# Editing an antibody Fv against a molybdenum cofactor guanylyltransferase

Our target is a probable molybdenum cofactor guanylyltransferase from Exiguobacterium: MIGIVLAGGRSRRFGSPKWQARYQGASFEERARQTLVSTTTAQWSVVPAGMVTDDYQLEDTFEWRGMGPLAGIVTVMRQKPDDWYAVCACDTPLLPSEVYERLALERDGRPVVAVADDRLHPLIALYPRSMLPRFEDALRRGERAVMPHVAAATIVTFDERDWFKNVNTPSEYAAVLRKEVD

And here is the antibody Fv we start from: VH: EVQLVESGGGLVQPGRSLRLSCTASGFTFSDSYMSWVRQAPGKGLEWVAEIAIEWSDYHTEYAESVKGRFTISRDDSKSIVYLQMNSLRTEDTALYYCTRFIDTEKLEEYGEEDDDDVWGKGTTVTVSS VL: DIQMTQSPSSVSASVGDRVTITCRASQSIRYELNWYQQKPGKAPKLLIWAAGTLQSGVPSRFSGSGSGTDFTLTISSLQPEDFASYFCQQDYSLTLTFGGGTKVEME

Structure prediction before any mutation:
């Protein structure tokens, strides 16, 4: 299974590129790659256009550049063939590898999606490569949303709400830093 | 039914203060970022201020034109957002909308499609001698 | 604050016409641009987000394109209900800004 880190997300409310923000000695992007290591053989980061600096980083294909997280998933699926892909957004810095270990146990040919606090997390999920034609067709129609593709997904529910906390603002970042001793 | 209802507009003299209120219903107010947008008569839209949620320590942002004069605040127990407007100027004359913008950042990341903006009908503030 | 320059300021058009509205940002905002429609006496309505994504319930005659600094809203065949004002809005920055607006009027 190949890991996909989505590092091209918006940073409006954060004020600087979130994927480069640091927590416990590592960037959010580095932490997301580490979260995927136990279940994947390789991890690829999709970063904003023009920001590629390392061999494990990719930018969206020109055809679908700026089409959001679905375009990022397709970029890795097209360039790095495998049967399954583990997706992680980099704005959940508290997310442990155990989440992906539990998701991986439930693979049955459908997407496997995490649920916490009654919310679906389509960017904390596993996608089979068989969905690639469907994703490409959606992008050709200008449809960038990921949620429609998980309507029939296998669900894995987590009680550990704090693991799924998004960090989108400086205040949220400060809150995560305060909780590191807990 | 999802609604935002503004109140507190009126006629005031330059240099005076006014406090606008916006009552929310039909959605989980404590989970929503809230904003004020104004529109001067016959003019375009101007975003004024935004207030975050408790998880974000109620972080606020302001348009440069109102910074230092206006204060946005909220009371989650009453589902109300406020705009305290001090040192009012004639150029503050506008229809003031309370809004809950769709969170395009989360929609893009999580792929949720059924959300939309919520706008009130607005309350009129006229600043005149 | 990021300045949004919208043109034209008004368009006189007939039903069935193709209408094109442009918006230019003072700096790159990537694809983080939204389009709003406002009819007289009504609150604005979101049409398009992320430069080209149609909001639910918006007719397919509306389309958006562009990235970086230059963006376009197109109405492929103008309908009677499309006579309104249109605003671009960036949500790239902490401080949101709208374009000056384009009024689409019946010729």

Let's look at the site. Numbering runs sequentially along each chain; binder residues are marked VH or VL, and all others are the target's. The surface is rich in arginine, and the Fv meets it with acids. Target Arg10 forms salt bridges with VH Glu108, VL Glu32 and VL Asp91, while Arg12, Arg13 and Arg144 also find acidic partners. CDR-H2 lies against the target helix carrying Ser171 and Glu172.

Every structure and binding change you'll meet is a model's prediction, not a measurement. We compare each variant with the current lead, which at first is the starting design.

## VH Y33M / VL R30T

Should this pair be adopted, the target is predicted to be held more weakly. In the current lead, VH Tyr33 rests against target Arg13, and VL Arg30 hydrogen-bonds to the backbone of Gly8. The variant cannot be placed reliably on the target. Losing the aromatic ring or the arginine's reach could each matter, and we can't separate them.

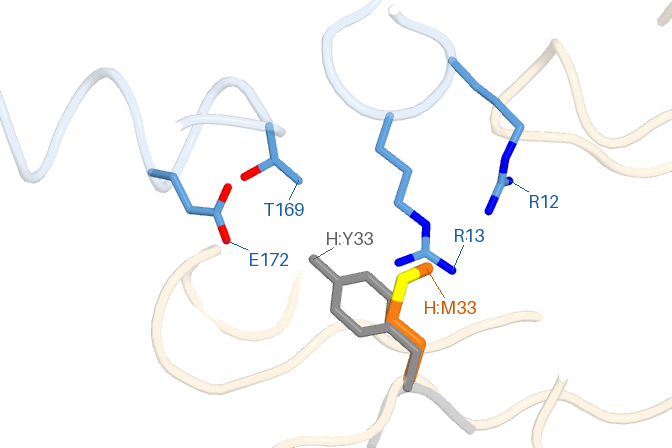
VH Y33M, overlaid on the earlier pose, with the old side chain gray, the new one orange, and target Arg12, Arg13, Thr169 and Glu172 blue. These views use one predicted model apiece and draw its polar contacts as dashes; the text counts only contacts that most of the models share.

## VH E105R

The computed binding call for E105R is a loss. VH Glu105, in CDR-H3, lies against target Arg10 and forms a salt bridge with Lys18. With arginine there, the model finds no dependable arrangement. Presumably a positive charge is unwelcome between two positive neighbors, and we keep the glutamate.

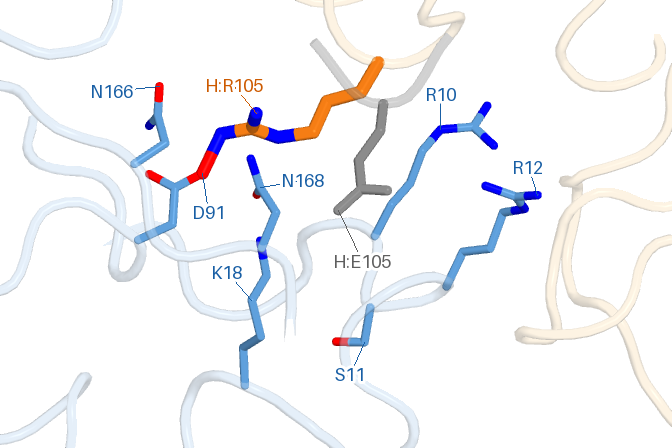
VH E105R among target Arg10, Arg12, Lys18 and Asp91.

## VH W55F / VL Y31D

This pair versus the current lead: about equivalent, as modelled. VH Phe55 touches target Lys165 and Glu172, just as the tryptophan does. VL Asp31 trades the tyrosine's contact with Gly66 for salt bridges to Arg10 and Arg144. But VL Asp91 and VH Thr104 lose their bonds to Arg10, so the new acid may simply displace existing partners. Neither edit goes forward.

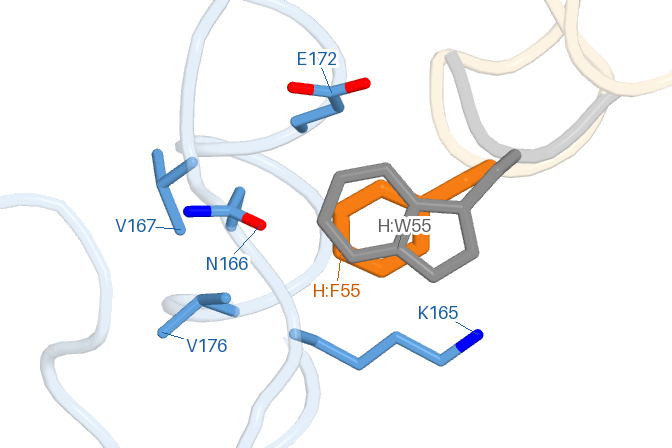
VH W55F beside target Lys165, Asn166 and Glu172.

## VH E108Y / VL Y92L

Adopt these two, and we expect the target to be held about equally tightly. VH Glu108 bridges target Arg10 and Arg144. Tyrosine gives up both salt bridges, stays against Gly68 and Pro69, and reaches Gly8 and Gly9. VL Tyr92 only grazes Arg12, and leucine there finds no lasting partner.

The Fv also shifts, bringing VH Leu107 against Pro69 and Arg144 while VH Ser56 loses its hydrogen bonds. New packing may offset the lost polar contacts. We stay with the starting design.

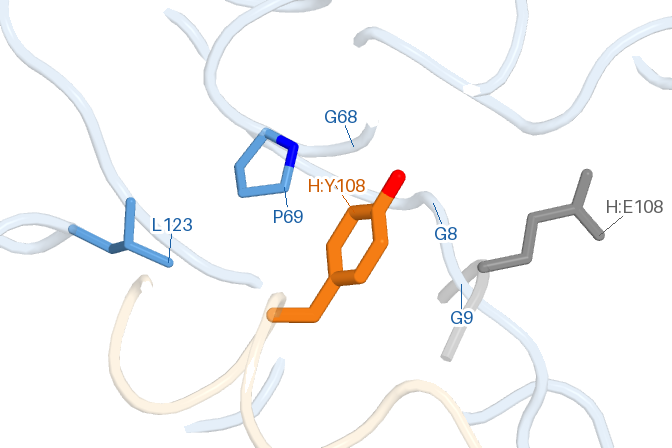
VH E108Y near target Gly8, Gly9, Gly68 and Pro69, with the old binder overlaid on the new pose.

## VH W55S / VL A50S

The predicted binding call here is a gain. In CDR-H2, VH Ser55 gives up the tryptophan's packing against target Lys165 and only brushes Glu172. In CDR-L2, VL Ala50 lies against Arg144, whereas serine hydrogen-bonds to Arg10.

A small hydroxyl may suit the crowded space around that arginine, but we can't credit either edit alone. VH Glu50 also loses its bridge to Arg13, and VH Ser56 its hold on Glu172, so the contacts explain the gain only partly. This variant becomes the current lead.

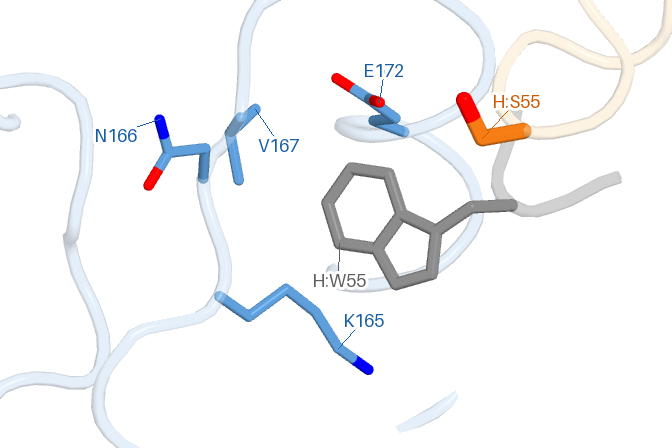
VH W55S beside target Lys165, Asn166, Val167 and Glu172.

## VH E108K

E108K versus the current lead: far weaker, in the prediction. We've removed the acid that pairs with target Arg10 and Arg144 and put a positive charge in its place. No trustworthy pose emerges, but repulsion from both arginines is a likely reason.

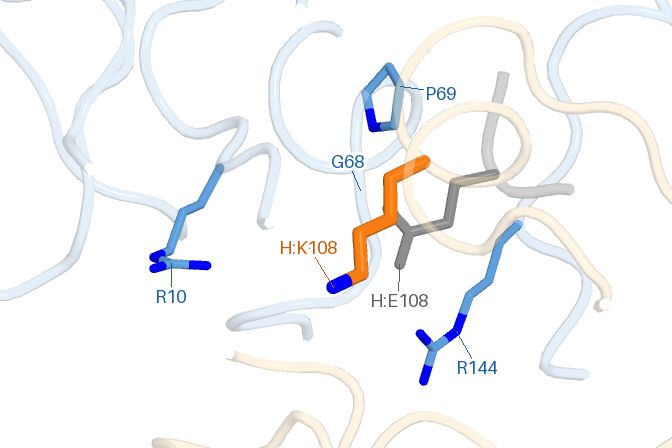
VH E108K with target Arg10, Gly68, Pro69 and Arg144.

## VH E108Q / VL Y92E

Should we take these edits, the model expects the target to be held far more weakly. Glutamine keeps the shape of VH Glu108 without the charge behind its salt bridges, and glutamate replaces VL Tyr92 at the fringe of target Arg12. The complex is too uncertain to give us new contacts.

Remember that tyrosine at VH 108 is tolerated in an earlier variant. Perhaps glutamine lacks the ring's compensating packing, though the VL edit may share the blame.

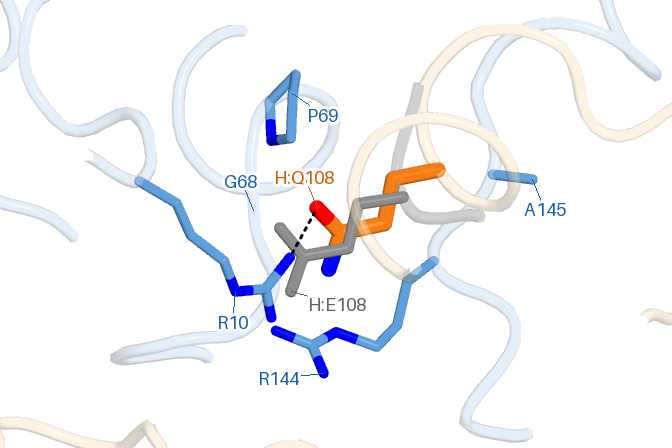
VH E108Q with target Arg10, Pro69, Arg144 and Ala145.

## VH D57L

The modelled binding call for D57L is a large gain. VH Asp57, in CDR-H2, touches target Ser171; leucine covers both Ser171 and Glu172. Nearby, VH His59 now settles against Thr169 and Pro170 and hydrogen-bonds to Ser171, although VH Ser56 loosens from Thr169 and VH Glu105 loses its bridge to Lys18.

Why might this help? This patch of the target carries an acid, so leucine plausibly removes repulsion while offering the helix a nonpolar surface. We carry it forward.

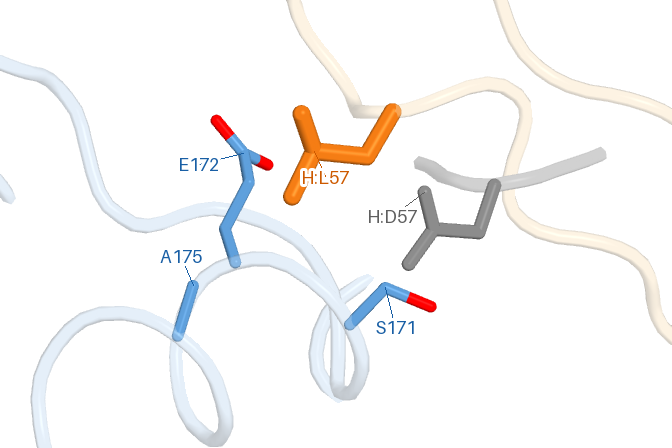
VH D57L against target Ser171, Glu172 and Ala175.

## VH L57D/D114E

This pair versus the current lead: predicted to be far weaker. Back as aspartate, VH 57 hardly reaches target Ser171, and VH His59 loses its contacts with Thr169, Pro170 and Ser171. New CDR-H3 contacts, including a bridge from VH Glu109 to Lys18, evidently don't compensate. VH 114 has no stable target contact as either acid, so suspicion falls on losing the leucine.

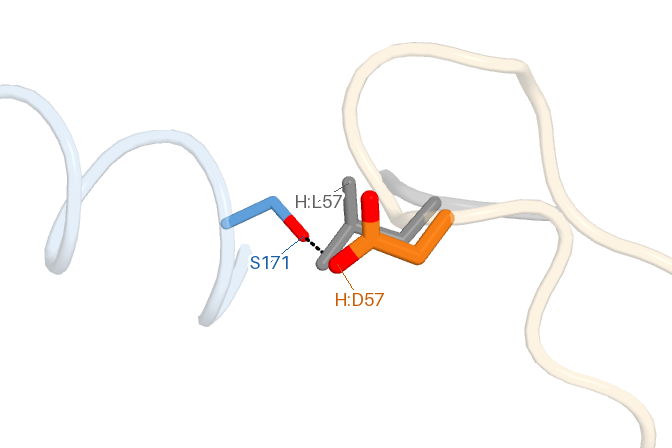
VH L57D near target Ser171, with the old binder overlaid on the new pose.

## VH D114E

With D114E alone, we expect the target to be held about as tightly. This CDR-H3 side chain grows by one carbon, keeps its charge, and still doesn't engage the target. That supports assigning the previous loss to VH L57D. The current lead stands.

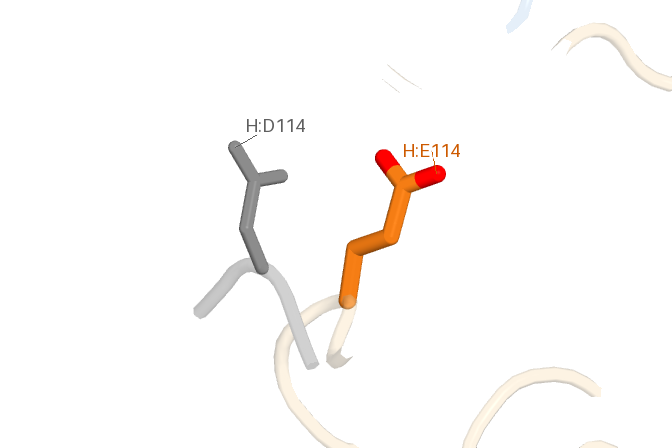
VH D114E, with no target residue close enough to draw.

## VL R30N/Y31D

The computed call for these CDR-L1 edits is essentially no change in binding. VL Asn30 drops the arginine's hydrogen bond to target Gly8, which suggests that bond is dispensable here. VL Asp31 exchanges packing against Gly66 for a salt bridge to Arg10, and once again VL Asp91 and VH Thr104 let go of that arginine. Its polar partners seem to compete. We keep neither edit.

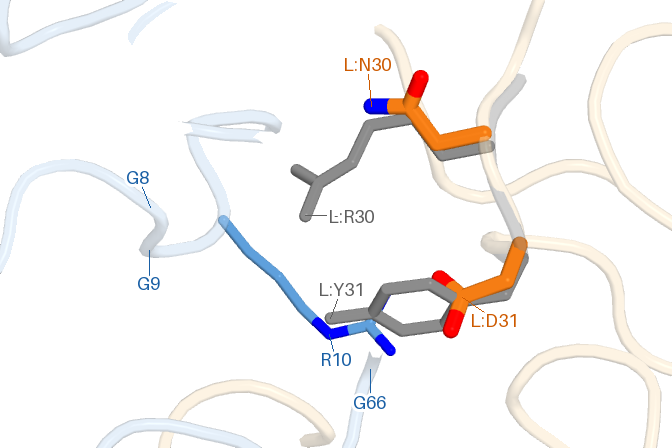
VL R30N/Y31D near target Gly8, Gly9, Arg10 and Gly66.

## VH S56Y

S56Y versus the current lead: far weaker, as modelled. VH Ser56 sits just within reach of target Thr169, Ser171 and Glu172. The tyrosine variant yields no reliable pose, so we can only infer that its ring is too bulky for the gap. A residue with slight contacts may still have little room to grow.

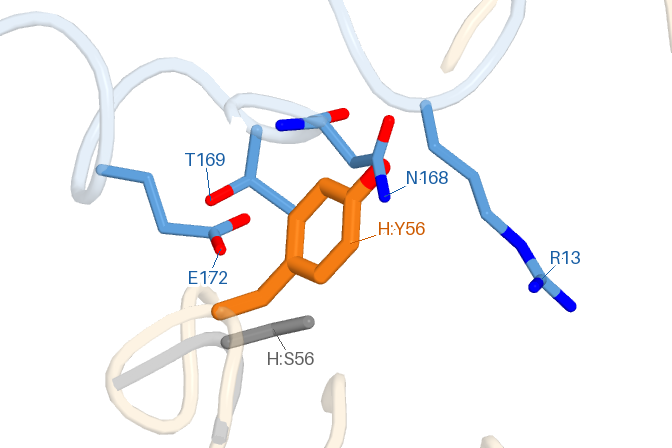
VH S56Y, overlaid on the earlier pose, near target Arg13, Asn168, Thr169 and Glu172.

## VH T104Y

Should T104Y be adopted, the target is predicted to be held more tightly. VH Thr104, in CDR-H3, hydrogen-bonds to target Arg10; tyrosine lies against that arginine instead. Aromatic rings pair well with arginine's flat, charged end, and this one may add contact without competing with the surrounding acids. The edit joins the current lead.

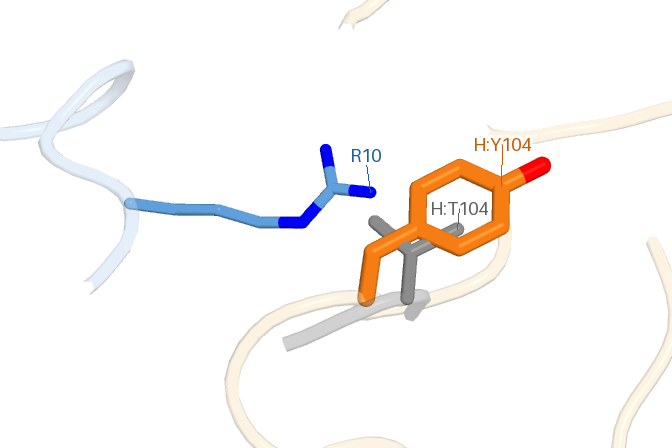
VH T104Y beside target Arg10.

## VH Y110L

The predicted binding call for Y110L is about no change. VH Tyr110, in CDR-H3, hydrogen-bonds to target Arg119 and rests on Pro122 and Met147. Leucine retains only the Met147 contact. Perhaps that nonpolar contact is enough here, but the edit brings no clear advantage, and the tyrosine stays.

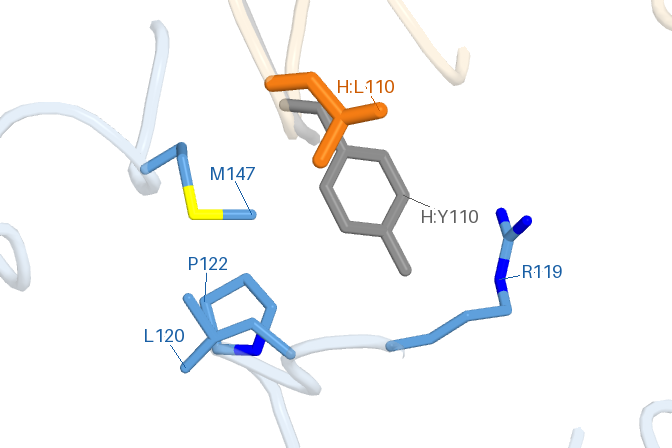
VH Y110L with target Arg119, Leu120, Pro122 and Met147.

## VH W55S/D57L/T104Y with VL A50S

These edits together make our best design, predicted to bind far better than the start, with a confidently modelled interface: VH: EVQLVESGGGLVQPGRSLRLSCTASGFTFSDSYMSWVRQAPGKGLEWVAEIAIESSLYHTEYAESVKGRFTISRDDSKSIVYLQMNSLRTEDTALYYCTRFIDYEKLEEYGEEDDDDVWGKGTTVTVSS VL: DIQMTQSPSSVSASVGDRVTITCRASQSIRYELNWYQQKPGKAPKLLIWSAGTLQSGVPSRFSGSGSGTDFTLTISSLQPEDFASYFCQQDYSLTLTFGGGTKVEME

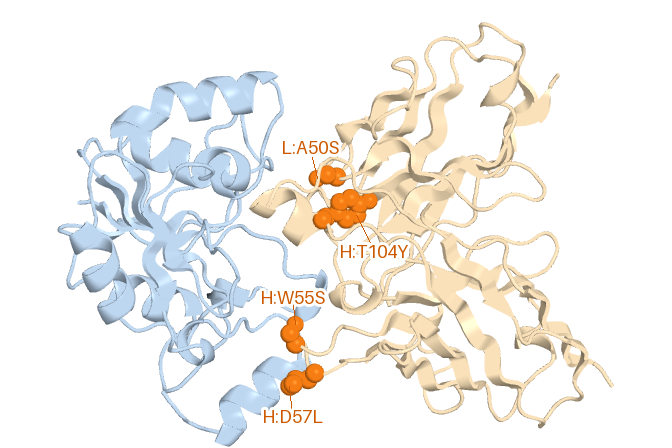
The whole final complex, with the target pale blue, the binder pale orange, and side chains that differ from the start as orange spheres.

So what does this target want? The predictions favor acids facing its arginines: VH Glu108 between Arg10 and Arg144, VL Glu32 and VL Asp91 at Arg10, VH Glu50 at Arg12, and VH Asp103 at Arg13. Around Arg10, they also favor an aromatic ring at VH 104, while another acid at VL 31 shows no benefit in the pairs tried. Serines at VL 50 and VH 55 are favored as a pair.

At the target helix bearing Ser171 and Glu172, they favor nonpolar leucine at VH 57, supported by VH His59, with a small residue at VH 56. VH 110 accepts tyrosine or leucine, and VH 114 either acid.

They argue against positive charge at VH 105 or VH 108, aspartate at VH 57, and a bulky ring at VH 56. They also disfavor the pairs VH Y33M / VL R30T and VH E108Q / VL Y92E, though in neither can we assign the loss to one edit.